Side-chain swaps in a minibinder against a NinX family phage protein

The starting design was a helical minibinder of 93 residues, modelled against a NinX family phage protein from Enterobacteriaceae. All structures and binding effects described here were computed, not measured.

Target: GHYFCRAGGNRPDGLNEPVTIIEKYRISILDQLTEWCVDAKGVSPIFDTRPLRAAMIVFLLMQEANNA

Starting design: MSNLVEILLKHGFSSDVVTEIVKIFKRVFKKSKNKKLTEEQLEEILEFLIDIVKGKKSPSEYEKDLEDLVSKNSGKIDPDMLKAFIFLLKDKL

A model of the two together, with the target as the first chain:
Amino acid sequence: GHYFCRAGGNRPDGLNEPVTIIEKYRISILDQLTEWCVDAKGVSPIFDTRPLRAAMIVFLLMQEANNA
Amino acid sequence: MSNLVEILLKHGFSSDVVTEIVKIFKRVFKKSKNKKLTEEQLEEILEFLIDIVKGKKSPSEYEKDLEDLVSKNSGKIDPDMLKAFIFLLKDKL
């Protein structure tokens, strides 16, 4: 299983919890040494030194594609 | 200059980033799956998100207000999209 919480159920706080979105939408994050490569189904990869920033951009692009 | 740019400048975002923020915001929110959002709806959403980013609302208020905003717009807005954009706005401050 995937473990995003410590010791049995720490919950994400508030509206800016990117880990929940990454898990729900199956966003892939890959270390490429000087930056992170982040992608998801149907979206071109985004490269960024901040992986969570790239993940949220990928998610928003996924939603734009689905809403077209 | 659009009203969205003016809203961001009014709230202290620098001119260097406001164009990028507005571009991403419009690409994501202007065309919903069911309906195209109006400019007035986009302005309302942006003002709401900025209030959250600036800490004018508590964490429990964020979730409740997000649900209210989604209901008000007849389910046009995915709350996960709002959460993602809030994160990006905080990153640009």

The binder sat mainly on its fifth helix, whose Met81, Ala84, Phe87 and Leu88 covered a hydrophobic target patch including Pro18, Leu52, Met56, Ile57, Phe59 and Leu60. On either side, binder Asp80 paired with target Lys24 and Tyr25, and binder Asp91 with target Arg50 and Arg53. From helix 2 and the following loop, Arg27, Val28 and Lys33 reached target Glu64, Leu60 and Asn67, respectively. Each mutant was made from the baseline, the best design so far, and compared with it.

Mutant 1. M81T replaced a helix 5 methionine that lay against target Phe59, Leu60 and Gln63. The swap was predicted to strengthen binding and entered the baseline. Thr81 hydrogen-bonded to target Gln63, as did binder Asp78, while binder Ile24 and Phe85 settled onto target Leu60. The shorter side chain probably let its neighbours close in while supplying a polar partner.

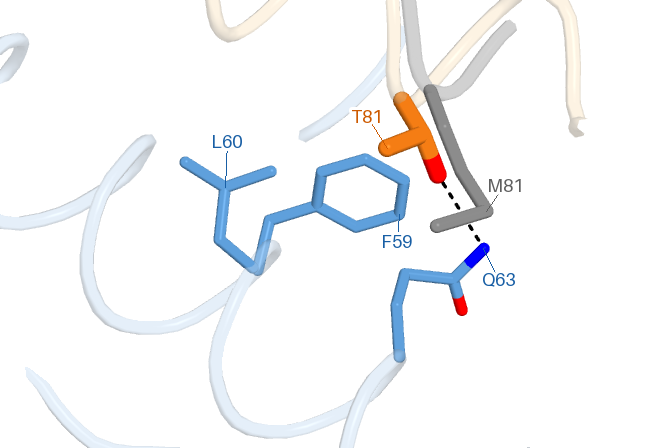
M81T beside target Phe59, Leu60 and Gln63, with the old side chain gray, the new one orange and target residues blue. Each close-up shows one of several predicted models, with close polar atoms joined by dashes; the description keeps to bonds found in a majority of the models.

Mutant 2. I86R changed a helix 5 residue with no stable target contact. Predicted binding was essentially unchanged, and the baseline stood. Arg86 formed a salt bridge with target Glu17, but an exposed ion pair may barely repay the cost of displacing water.

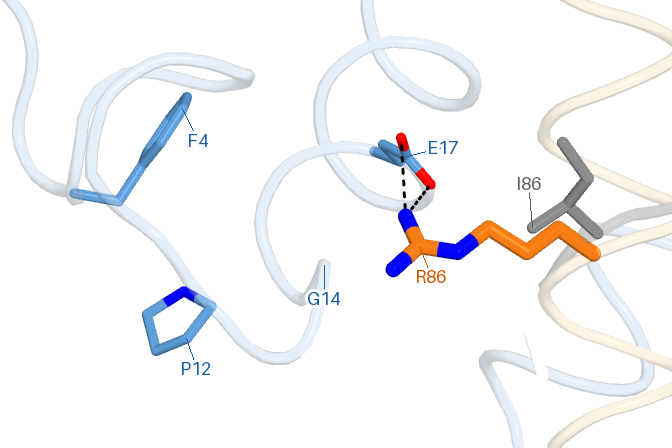
I86R with target Phe4, Pro12, Gly14 and Glu17.

Mutant 3. I24L altered a helix 2 residue resting on target Leu60. This mutant was predicted to bind more tightly and became the baseline. Leu24 touched the same partner, so the contacts offered no explanation; leucine's greater preference for helices may have helped.

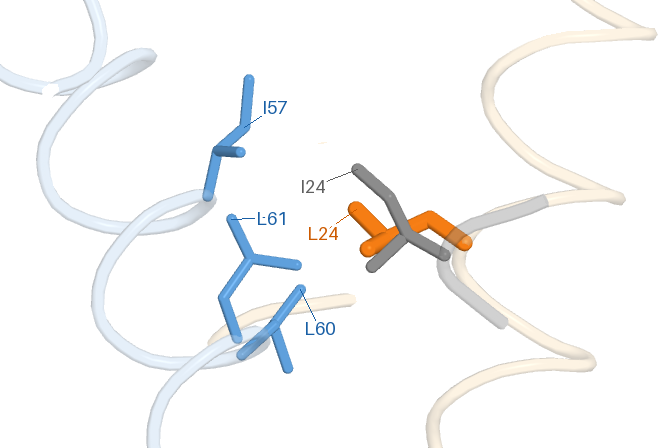
I24L with target Ile57, Leu60 and Leu61.

Mutant 4. D65I+K83F changed Asp65, in helix 4 and clear of the target, and Lys83, in helix 5 and salt-bridged to target Glu17. The pair was predicted to weaken binding greatly and was dropped. Ile65 made no contact. Phe83 spread over target Asn16, Glu17, Pro18, Ile21 and Met56, but the salt bridge went, as did binder Asp78's hydrogen bond to target Gln63. Either swap could have been responsible.

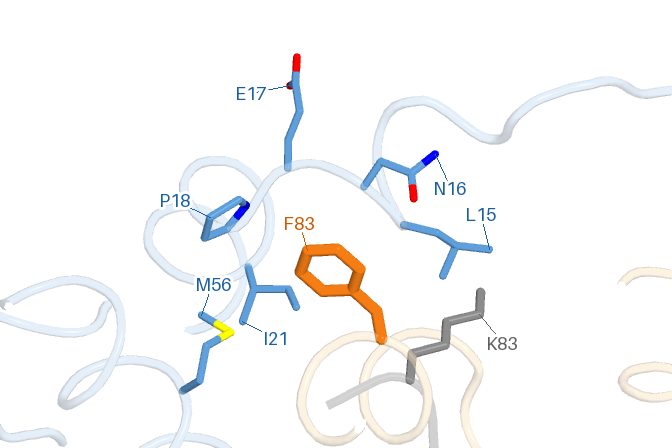
K83F with target Leu15, Asn16, Glu17, Pro18, Ile21 and Met56.

Mutant 5. K31A+E40K+K90M replaced Lys31 in helix 2, salt-bridged to target Glu64; Glu40 in helix 3, away from the interface; and Lys90 in helix 5, which grazed target Leu15. Together they were predicted to strengthen binding, and all were kept. Ala31 nestled against target Leu60, binder Lys30 met target Glu64, and both backbones hydrogen-bonded to target Asn67. Binder Leu24 and Arg27 lost their hold on target Leu60 and Glu64, while Lys40 and Met90 made no lasting contact. A small residue at 31 may have let the helix end approach, though no swap was tested alone.

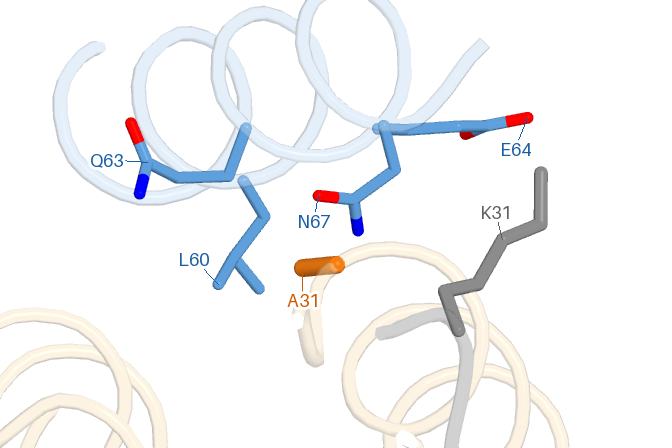
K31A with target Leu60, Gln63, Glu64 and Asn67.

Mutant 6. K30S+Y62K+L66Q changed Lys30, which held target Glu64 and Asn67, and two helix 4 residues: Tyr62, lying on target Leu15, and Leu66, brushing it. The mutant was predicted to bind more weakly and was set aside. Lys62 and Gln66 both touched target Leu15, but Ser30 and binder Ala31 disengaged, and binder Leu24 and Arg27 resumed their earlier contacts. Release of the helix 2 end was one plausible cause.

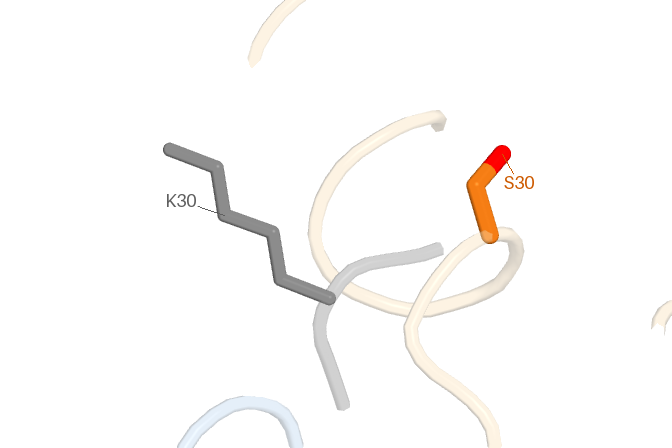
K30S, with no target residue near enough to draw.

Mutant 7. K83F, alone this time, replaced a lysine that now only skimmed target Ile21. It was predicted to weaken binding and was not retained. Phe83 contacted target Glu17, Pro18 and Ile21, but the binder shifted, pulling its Lys30 off target Glu64 and Asn67 and its Ala31 off target Leu60. The rigid ring seemed to fit only at the expense of contacts elsewhere.

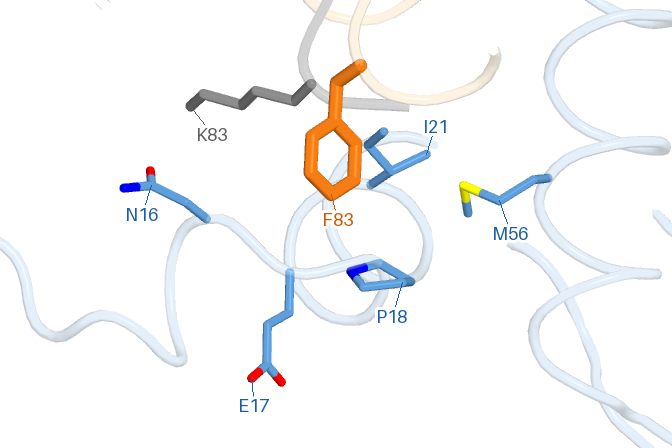
K83F with target Asn16, Glu17, Pro18, Ile21 and Met56.

Mutant 8. K56G removed a loop side chain that did not engage the target. Predicted binding stayed about level, and the swap was not adopted. Gly56 was equally uninvolved, consistent with a position outside the interface.

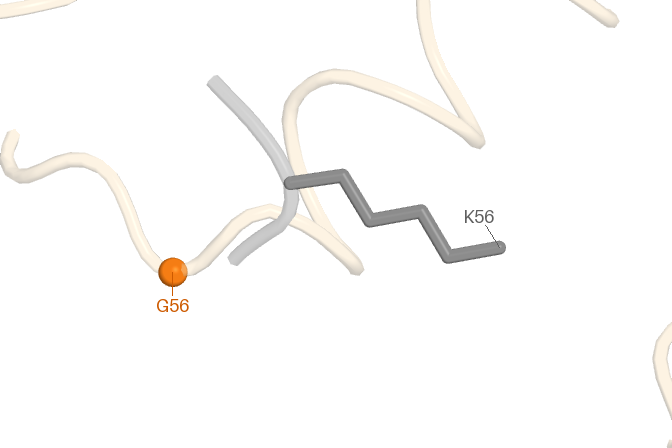
K56G, with no target residue within drawing range.

Mutant 9. I86Q revisited the helix 5 isoleucine, still without a steady partner. Weaker binding was predicted, so Ile86 stayed. Gln86 found no partner either, yet binder Lys30 and Ala31 lost contacts as in mutant 7. Nothing local explained this distant change.

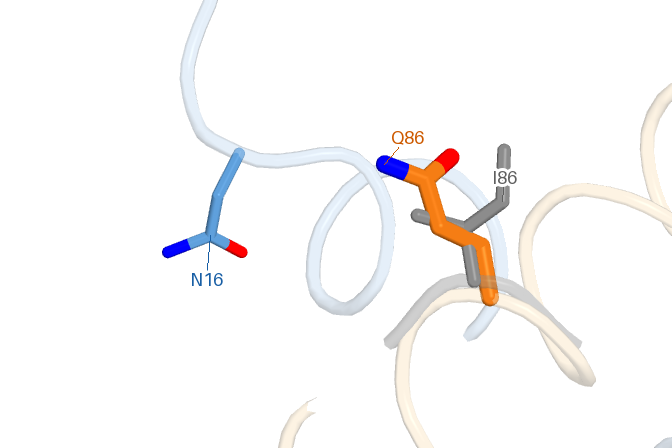
I86Q with target Asn16.

Mutant 10. D78P+L93F changed two loop residues: Asp78, lightly touching target Phe59 and Gln63, and the terminal Leu93, which had no regular contact. The pair left predicted binding much as it was and was not kept. Neither new residue engaged the target, suggesting that little was gained or lost.

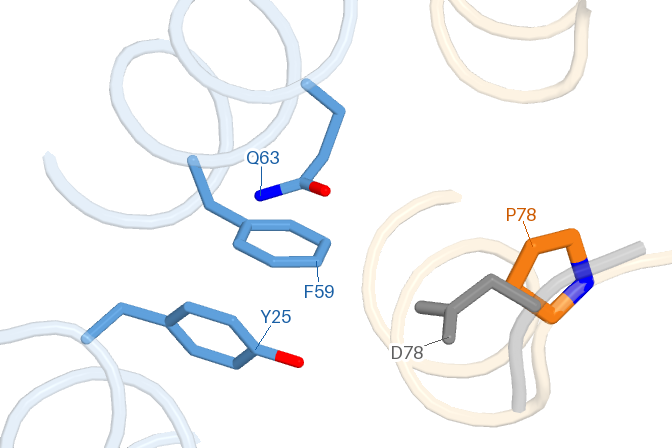
D78P with target Tyr25, Phe59 and Gln63.

Mutant 11. R27M+K83L replaced Arg27, by now just grazing target Ile57, Leu60 and Leu61, and Lys83, grazing target Ile21. The mutant was predicted to bind more tightly and became the baseline. The binder repositioned, with Met27 packed against those three aliphatic residues and Leu83 against target Asn16, Glu17, Pro18 and Ile21. Binder Val70 reached target Asp13 and Leu15, binder Asp80 hydrogen-bonded to target Asn16, and binder Lys92 moved away from the like-charged target Arg53. Trading poorly paired charges for nonpolar packing probably helped, although the two contributions were not separated.

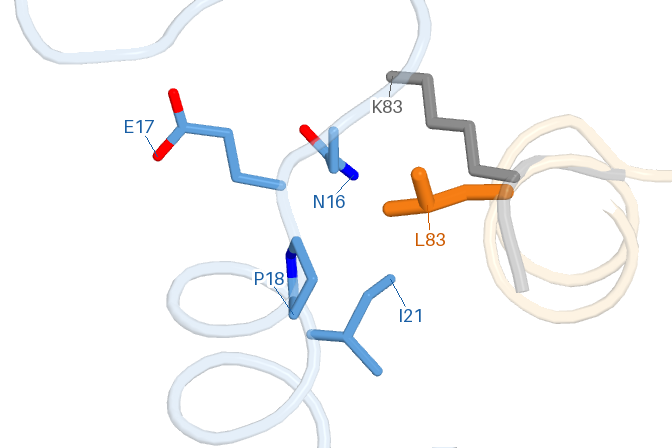
K83L with target Asn16, Glu17, Pro18 and Ile21.

Mutant 12. M27R+Y62K changed the methionine on target Ile57, Leu60 and Leu61, along with Tyr62, now off the target. Binding was predicted to weaken sharply, and both were discarded. Arg27 turned to a salt bridge with target Glu64, the pose moved, and binder Lys30 lost target Glu64 and Asn67. Lys62 made no contact. The ion pair was probably a poor substitute for hydrophobic packing, but Y62K may have contributed.

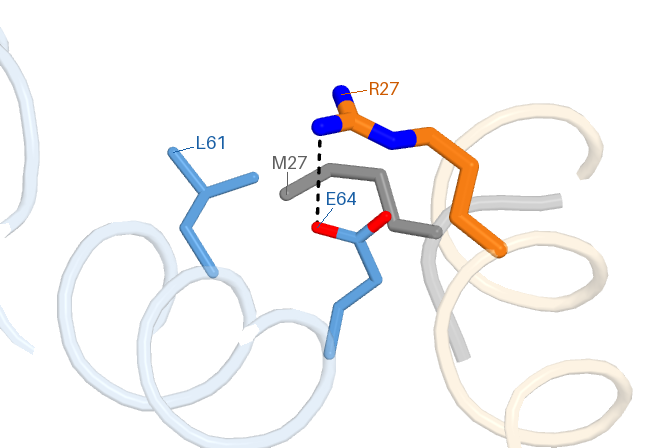
M27R with target Leu61 and Glu64.

Mutant 13. L24F enlarged a helix 2 residue in only marginal contact with target Leu60. The mutant was predicted to bind far more weakly and was rejected. Phe24 did not engage the target, and in the shifted pose binder Met27 lost target Leu61 and binder Lys30 let go. The ring may have disturbed the seating of helix 2.

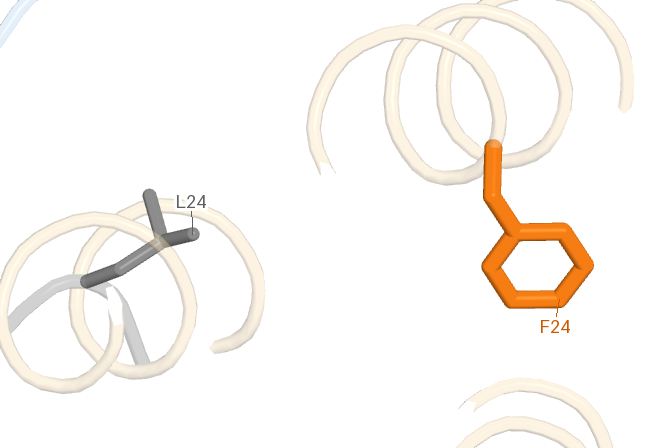
L24F, with no target residue close enough to show.

Mutant 14. D78T+L83F changed Asp78, brushing target Phe59, and Leu83, seated on target Asn16, Glu17, Pro18 and Ile21. This combination was predicted to weaken binding markedly and was dropped. Thr78 made no contact. Phe83 additionally reached target Leu15 and Met56, but binder Met27, Ser32 and Val70 lost target Leu61, Asn67 and Asp13, respectively. Excess bulk at 83 was a plausible cause, though not isolated here.

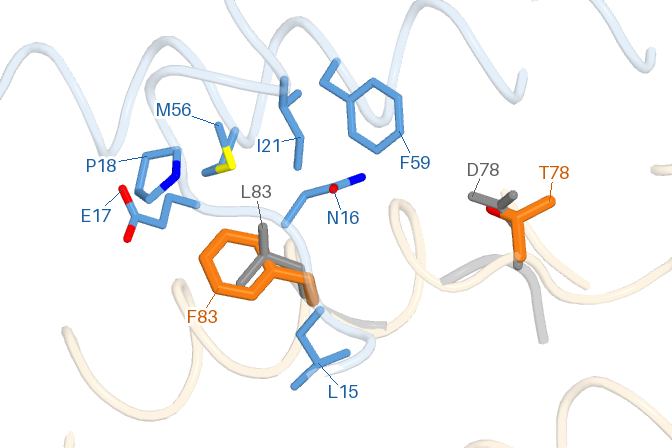
D78T+L83F with target Leu15 to Pro18, Ile21, Met56 and Phe59.

Mutant 15. I21F altered the binder's Ile21, a helix 2 residue without steady target contact. Much weaker binding was predicted, and the baseline stood. Phe21 also stayed off the target, while binder Ala31, Val70 and Leu82 lost target Leu60, Asp13 and Leu15, respectively. The effect was presumably indirect, perhaps through crowding within the binder.

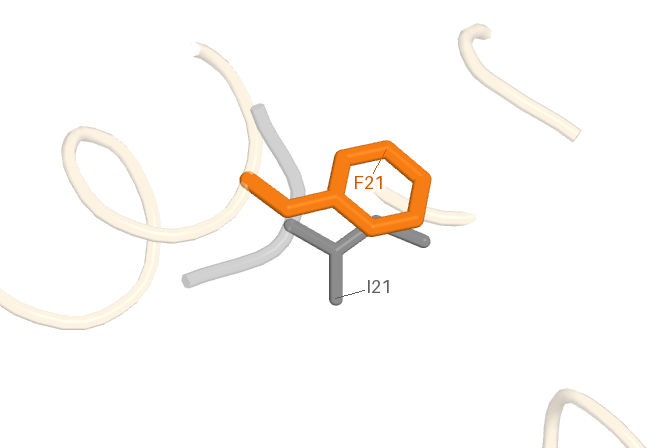
I21F, with no target residue near enough to appear.

Mutant 16. Y62K+L83F changed the non-contacting Tyr62 and the Leu83 lying on target Asn16, Glu17, Pro18 and Ile21. The mutant was predicted to bind more weakly and was not kept. Lys62 remained unpaired. Phe83 added target Phe4 and Met56, but binder Val70 and Leu82 left target Leu15, and binder Lys92 again approached target Arg53. The ring may again have displaced other contacts, though Y62K could not be excluded.

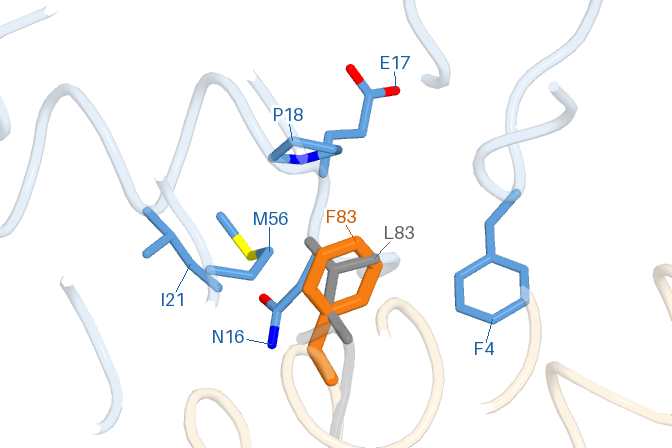
L83F with target Phe4, Asn16, Glu17, Pro18, Ile21 and Met56.

The best design was mutant 11, carrying I24L+R27M+K31A+E40K+M81T+K83L+K90M. It was predicted to bind far more tightly than the starting design, with a confidently modelled interface.

Final design: MSNLVEILLKHGFSSDVVTEIVKLFKMVFKASKNKKLTEKQLEEILEFLIDIVKGKKSPSEYEKDLEDLVSKNSGKIDPDTLLAFIFLLMDKL

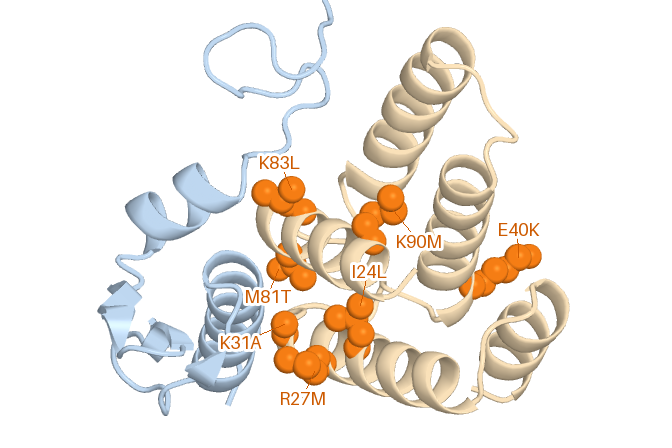
The final complex, with the target pale blue, the binder pale orange and side chains differing from the start as orange spheres.

Overall, the predictions favored a nonpolar centre with polar anchors around it. Binder Ala84, Phe87 and Leu88 covered the patch around target Met56, flanked by acidic Asp80 at target Lys24 and Tyr25 and acidic Asp91 at target Arg50 and Arg53; these five were never varied. The best design placed flexible, nonpolar Met27 on target Ile57, Leu60 and Leu61, and medium-sized, aliphatic Leu83 by target Pro18 and Ile21. Small Ala31 accompanied backbone hydrogen bonds from binder residues 30 to 32 to target Asn67, while binder Val70 and Leu82 covered target Leu15. Single swaps favored threonine over methionine at binder position 81 and leucine over isoleucine at 24.

The predictions disfavored phenylalanine at binder positions 21, 24 and 83, glutamine at 86, and every combination containing Lys62. An added salt bridge or a broader contact at one position was not enough, and most mutants predicted to bind more weakly had loosened the end of helix 2 or the contacts around target Leu15.